How does a binder cover a patch of greasy side chains while also satisfying the charges and amides scattered through it? That was the problem posed by a largely helical face of YafQ, a bacterial mRNA interferase. Burying hydrocarbon is generally favorable, but a polar group that gives up its water needs a new partner.

The target sequence was: MLRITYHNRFKKDFKKAKSRGLNMSHLNEVITMLAEEQPLPAKYREHSLTGNYKGFLECHVEPDWLLIYERRSDELILLLYRTGTHSDLF

The binder was a nanobody, which started as: QLQLVESGGGLVQAGGSMRLSCAASRNILPLEMGWHRQAPGKQRELVAKIILDFPDYADSVKGRFTISRDNTKNTVYLQMNSLKVEDTAVYYCAAETKNLGLTYWGQGTQVTVSS

The two are predicted to dock like this:
């Protein structure tokens, strides 16, 4: 299981998502799959990012709820970078 | 099935500290973990909860209690500082899966704060 590490921006994003009433259990289930190195089901649309997020991956917890992260498998680390809507993150 | 076993309760003087532990029978990472309490003649109330490493607290315990988790031991902790007589209650560990609508409870541990 990868060790979960949180960027400071993710900590703020998490609190914002929670205050908006989003289903935080759904986010936690996706993070759990990532930390256990389970393949994400296709509906989560995991893909690589470019530009300002080069080197990060993104998946869709829900259609307009994104999670941006990095897997450092050689270090056994899952870095959670950002979460929120498209307008929050781009 | 998930089993939760609390430990660490007992008698403590007001102003003292105590740490409760809750050992889970399986991986707690996907779960919302929490502590509730029930004083005699009162309804069970939430004390603290944690998703991942992000806690929330009842106003009555903010700044005095700290919830934390160790996923490698499948254990959740409640560090209780500056204890008050009003904190006297049976403390219950809870695990919740909101997607399934299930809540699992431990048997409880007594905390008694004397003046």
């Amino acid at each position: 299981m990868l060790r979960i590490t949180y960027h400071n921006r993710f900590k703020k994003d998490f609190k914002k998502a929670k205050s908006r009433g989003l289903n935080m259990s759904h986010l936690n289930e996706v993070i759990t799959m990532l930390a256990e190195e389970q393949p994400l089901p296709a509906k989560y649309r995991e893909h690589s990012l470019t530009g300002n997020y080069k080197g990060f991956l993104e998946c869709h917890v829900e259609p307009d709820w994104l999670l941006i992260y990095e897997r450092r498998s050689d270090e056994l680390i899952l870095l959670l970078y950002r979460t929120g809507t498209h307008s929050d993150l781009f | 099935q998930l089993q939760l076993v609390e430990s660490g309760g007992g008698l403590v003087q007001a102003g003292g500290s105590m740490r409760l532990s809750c050992a889970a029978s399986r991986n707690i990472l996907p779960l919302e973990m929490g502590w509730h309490r029930q004083a005699p003649g009162k309804q069970r109330e939430l004390v603290a909860k944690i998703i991942l490493d992000f806690p929330d607290y009842a106003d009555s315990v903010k700044g005095r209690f700290t919830i934390s988790r160790d996923n490698t031991k499948n254990t959740v902790y409640l560090q209780m500082n500056s204890l008050k007589v009003e904190d006297t209650a049976v403390y219950y560990c809870a695990a919740e899966t909101k997607n399934l609508g299930l809540t699992y409870w431990g048997q409880g541990t007594q905390v008694t704060v004397s003046s």

Residues are numbered sequentially along each chain, without an antibody numbering scheme. Every structure and outcome described here was computed rather than measured. Each variant was compared with the working design, the best so far, which at first was the starting nanobody.

We begin in the binder's CDR3 loop, where arginine in place of Leu100 ranked about the same and was not kept. Neither side chain held a steady contact with the target. The neighboring Asn99 lost its hydrogen bond to target Glu29, at no apparent net cost.

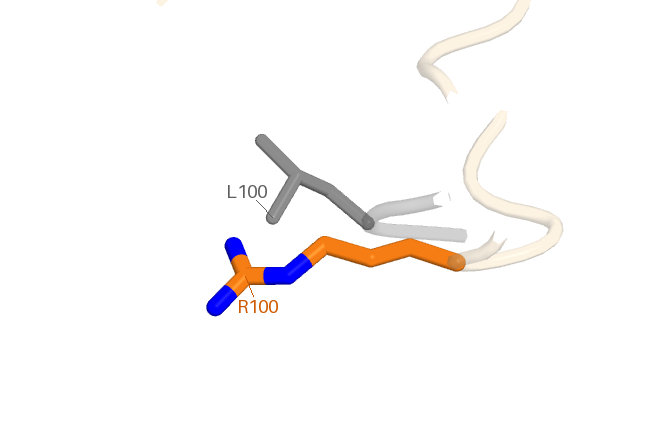
Arginine in place of binder Leu100, with no target residue near enough to draw; close-ups show old side chains in gray, new ones in orange and target residues in blue. Only one of the repeated predictions is pictured each time, with dashes for its possible hydrogen bonds; the text follows the consensus of the predictions, so the two can differ.

With valine in place of Ile51, in CDR2, the modelled interface deteriorated. Isoleucine had nestled against the target's Phe14, Met24 and Asn28, whereas the variant could not be placed reliably. Valine is one carbon smaller and may have left that space underfilled.

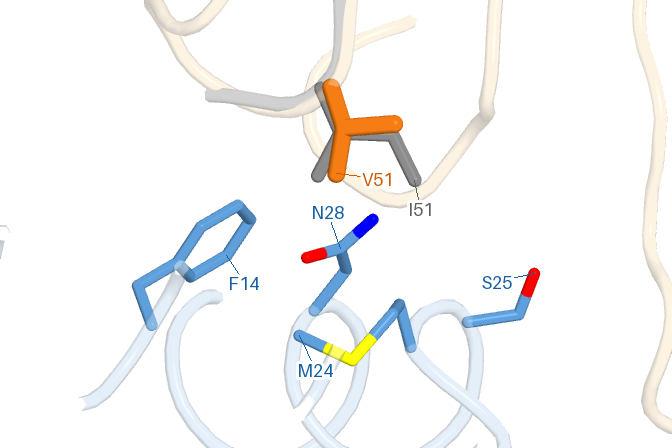
Valine in place of binder Ile51, beside target Phe14, Met24, Ser25 and Asn28.

In CDR1, phenylalanine in place of Asn27 was predicted to bind worse. Asparagine had hydrogen-bonded to target Glu36. A large hydrophobic ring may have suited this spot poorly, but without a dependable structure for the variant, the cause stayed open.

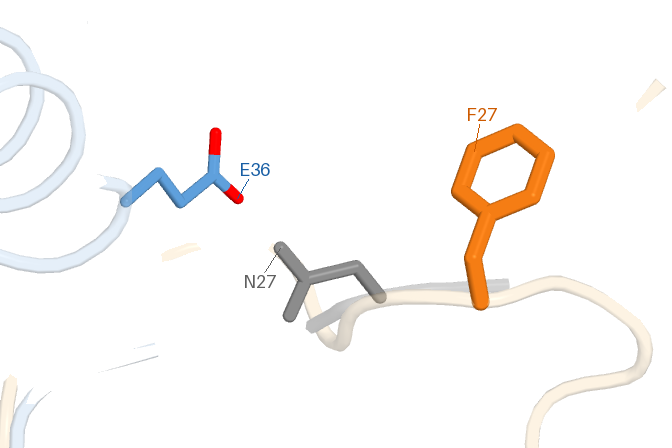
Phenylalanine in place of binder Asn27, laid onto the earlier design's pose near target Glu36.

Glycine in place of Asp53 ranked worse. This CDR2 aspartate had both hydrogen-bonded to target Tyr6 and rested against it. The variant's binding geometry was uncertain, plausibly because glycine removed the side chain and loosened the loop.

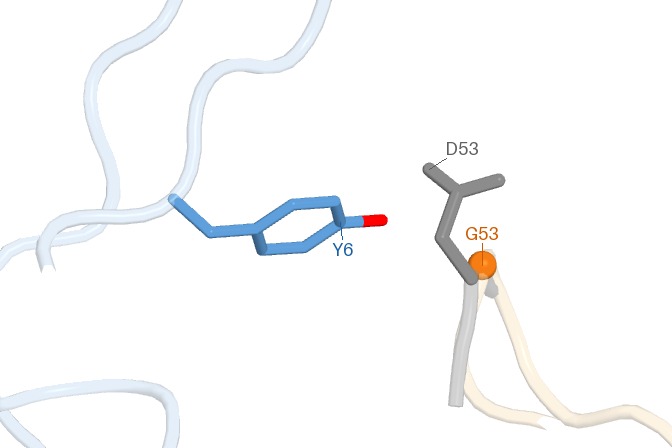
Glycine in place of binder Asp53, next to target Tyr6.

Serine in place of Asn99 left the ranking essentially unchanged, so asparagine stayed. It had made hydrogen bonds to target Asn23 and Glu29, and the shorter serine kept only the latter. The link to Asn23 therefore seemed to contribute little.

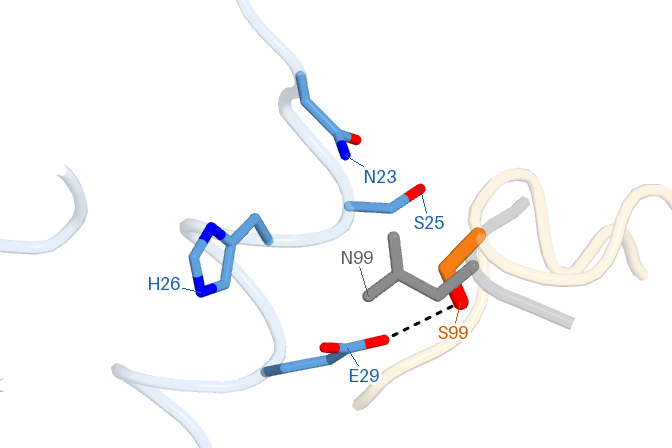
Serine in place of binder Asn99, with target Asn23, Ser25, His26 and Glu29.

Valine in place of Phe54 made the nanobody less likely to bind, by the model. The CDR2 ring had lain among the target's Tyr6, Phe10, Lys11 and Phe14, and no convincing arrangement emerged without it. A short, branched side chain probably could not span that largely aromatic surface.

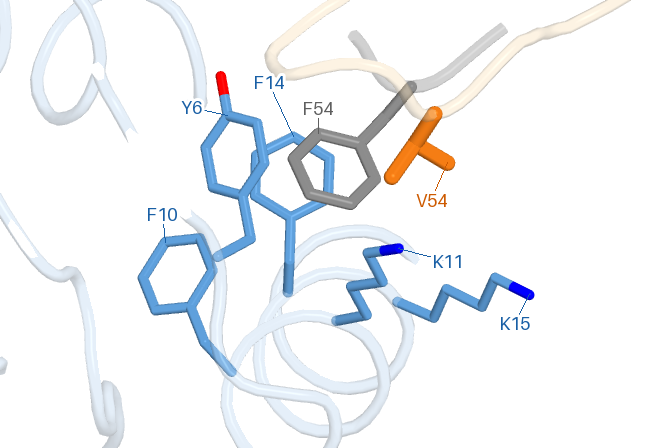
Valine in place of binder Phe54, facing target Tyr6, Phe10, Lys11, Phe14 and Lys15.

Arginine in place of Phe54 also ranked worse, and its contacts could not be assigned with confidence. Arginine has ample reach, but it would have brought a positive charge to the target's aromatic rings and Lys11. Length alone apparently did not replace phenylalanine's packing.

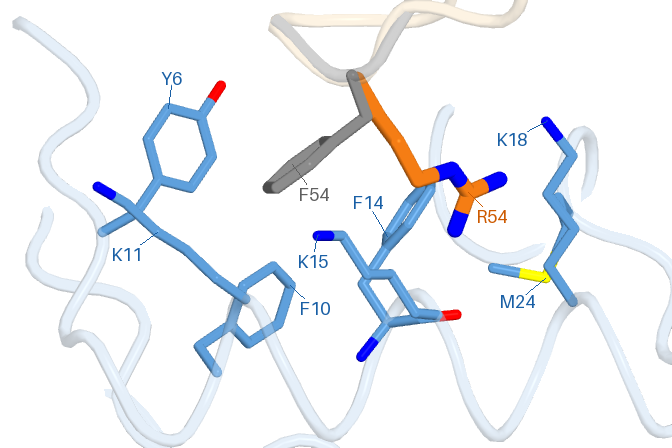
Arginine in place of binder Phe54, overlaid on the earlier pose among target residues including Tyr6, Phe10, Lys11 and Phe14.

With lysine in place of Asp56, the nanobody was predicted to bind worse. The aspartate, also in CDR2, had formed a salt bridge with target Lys18. The variant found no well-defined position, as might be expected when attraction turns into repulsion.

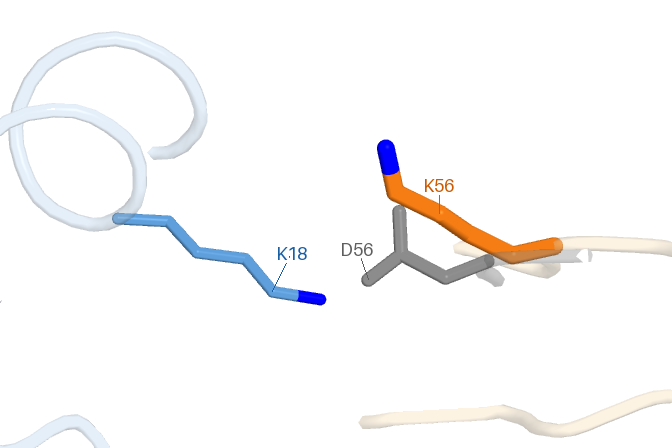
Lysine in place of binder Asp56, opposite target Lys18.

Phenylalanine in place of Asp53 caused the modelled interface to deteriorate. One might imagine it stacking on target Tyr6, but no trustworthy structure supported that. Like glycine, it lacked a side chain able to make aspartate's hydrogen bond, which suggested that this polar contact mattered.

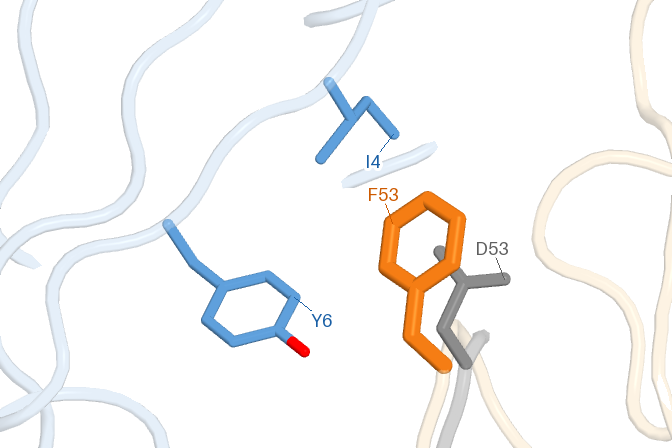
Phenylalanine in place of binder Asp53, near target Ile4 and Tyr6.

Tyrosine in place of Phe54 ranked worse. The mutation added only a hydroxyl, yet the fit against target Tyr6, Phe10, Lys11 and Phe14 gave way to an uncertain placement. Perhaps the hydroxyl had no room, or no partner to repay the loss of its water.

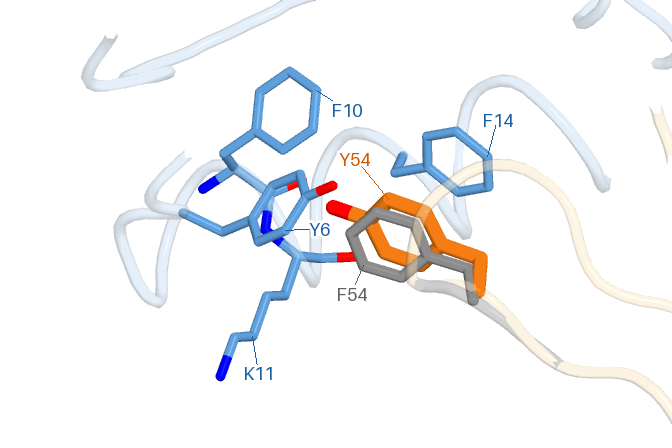
Tyrosine in place of binder Phe54, superimposed on the earlier pose with target Tyr6, Phe10, Lys11 and Phe14.

Tyrosine in place of Leu31 ranked better, and this variant became the working design. At this CDR1 position, both leucine and tyrosine merely grazed target Asn28, so the contacts did not explain the gain.

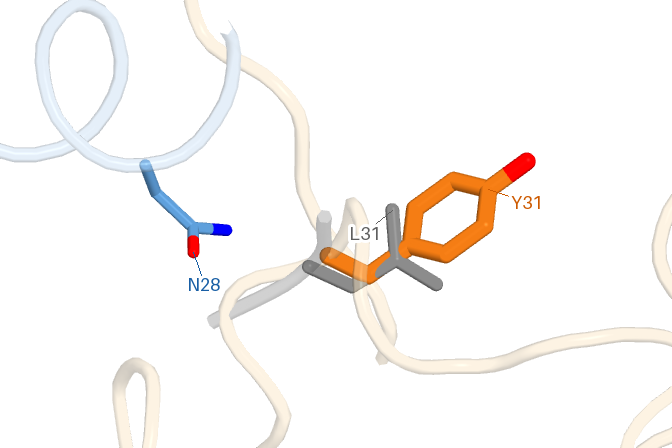
Tyrosine in place of binder Leu31, beside target Asn28.

The next variant combined histidine in place of Asn27 with arginine in place of Leu100, and was predicted to bind better. Both mutations were carried forward. Position 27 exchanged its hydrogen bond to target Glu36 for a faint brush with target Met1, while position 100 still had no consistent partner. Those contacts offered no clear explanation, though the Glu36 bond was evidently dispensable. Arginine alone had been neutral before Tyr31 was present, and histidine was never tried alone, so the credit belonged to the pair.

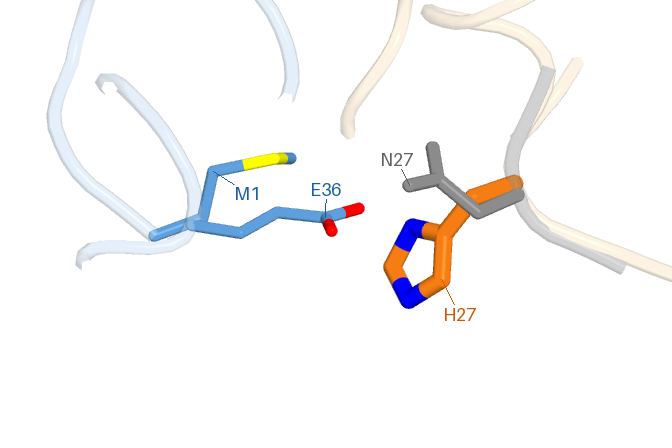
Histidine in place of binder Asn27, with target Met1 and Glu36.

Asparagine in place of Phe54 left the nanobody far less likely to bind, by the model. The ring had covered the target's aromatic cluster, and the variant had no reliable docking position. A small polar amide was presumably a poor match for so much hydrocarbon.

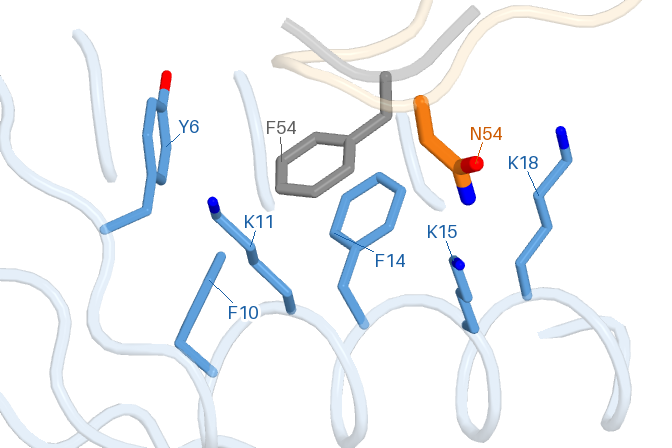
Asparagine in place of binder Phe54, among target residues including Tyr6, Phe10, Lys11 and Phe14.

With tyrosine in place of Thr97, in CDR3, the modelled interface improved, and the mutation joined the working design. Threonine had only skimmed target Ser25. Tyrosine lay against target Glu29 and hydrogen-bonded to it. Its greater reach probably helped, since a phenol can cover a glutamate's carbons and also donate a hydrogen bond to the carboxylate.

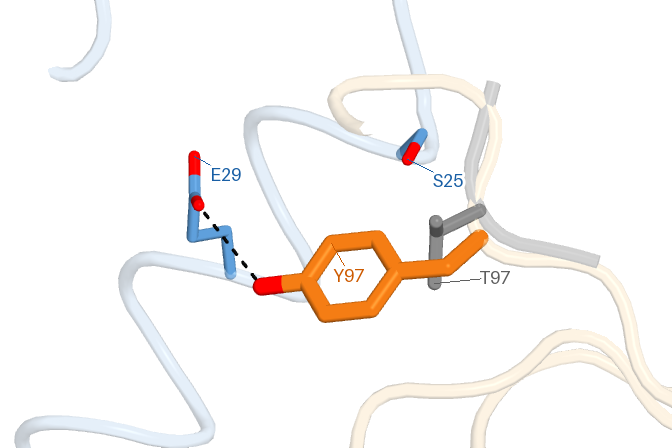
Tyrosine in place of binder Thr97, near target Ser25 and Glu29.

Asparagine in place of Ile51, together with isoleucine in place of Thr103, ranked far worse. Asn51 still touched target Phe14 and made a hydrogen bond to Asn28, but no longer packed against Met24. Elsewhere, target Asn28 lost its hydrogen bonds to the backbone of binder Leu29 and Pro30, as well as its contact with binder Leu52. Binder His27 gained packing against target Met1, and position 103 had no lasting contact before or after. The new amide may have disturbed the network around Asn28, although the two mutations were not separated. Neither was kept.

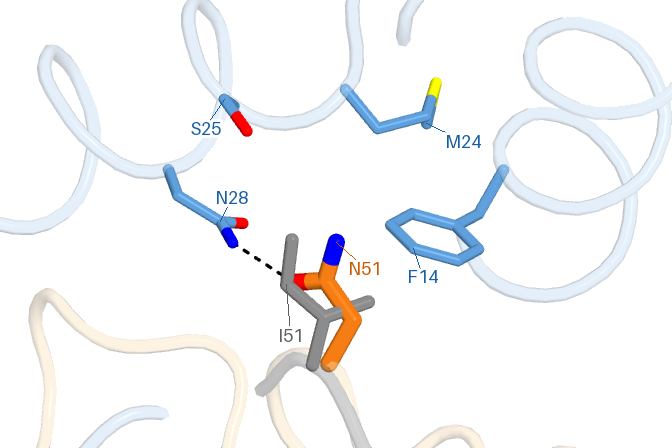
Asparagine in place of binder Ile51, with target Phe14, Met24, Ser25 and Asn28.

A variant with isoleucine in place of Leu29 and phenylalanine in place of Tyr97 was predicted to bind far worse, and was set aside. Leucine had rested on target Ile4 and Thr32, its backbone hydrogen-bonded to Asn28, whereas isoleucine met only target Met1. Phe97 still lay against target Glu29 but lacked the hydrogen bond, and binder Asn99 lost its backbone hydrogen bond to target Ser25. Altered branching in CDR1, the missing hydroxyl in CDR3, or both could have been responsible.

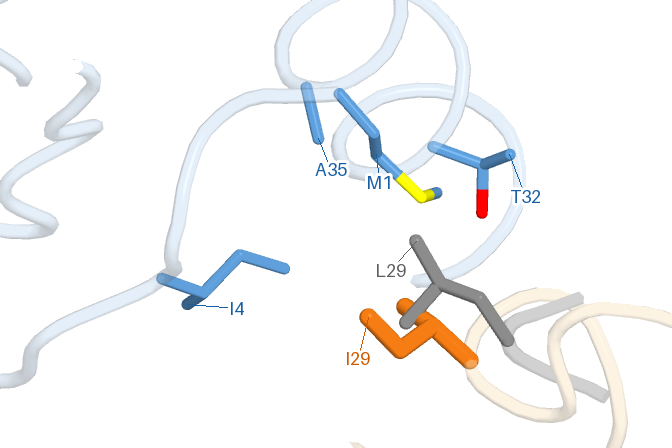
Isoleucine in place of binder Leu29, alongside target Met1, Ile4, Thr32 and Ala35.

The best design overall carried His27, Tyr31, Tyr97 and Arg100. It ranked far better than the start, and its interface was predicted with confidence. Its sequence was: QLQLVESGGGLVQAGGSMRLSCAASRHILPYEMGWHRQAPGKQRELVAKIILDFPDYADSVKGRFTISRDNTKNTVYLQMNSLKVEDTAVYYCAAEYKNRGLTYWGQGTQVTVSS

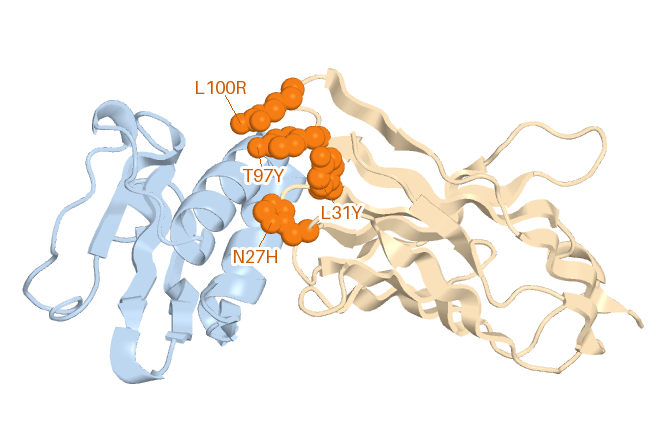
The whole final complex, with the target in pale blue, the binder in pale orange and side chains that differ from the start as orange spheres.

So what did this target want from a binder? The predictions favored a closely fitted hydrophobic center in CDR2, with phenylalanine at 54 against the target's aromatic cluster, isoleucine at 51 over target Phe14 and Met24, and Leu52 beside target Asn28 and Ile31. Around that center they favored matched polar partners, namely aspartate at 53 for target Tyr6 and aspartate at 56 for target Lys18.

In CDR1, the favored arrangement had Leu29 and Pro30 covering target Thr32 while their backbone held target Asn28. In CDR3, it gathered hydrogen-bond donors around target Glu29: Tyr97, a small polar residue at 99, and Arg100, which formed a salt bridge there in the final model. Tyr31 and the pairing of His27 with Arg100 were also favored, for reasons less clear.

What the predictions argued against was shrinking the binder's Ile51, making its position 54 smaller or more polar, stripping the polar side chain from 53, reversing the charge at 56, or putting phenylalanine at 27. Paired mutations that broke the backbone hydrogen bonds to target Asn28 also fared badly, so that network appeared worth preserving.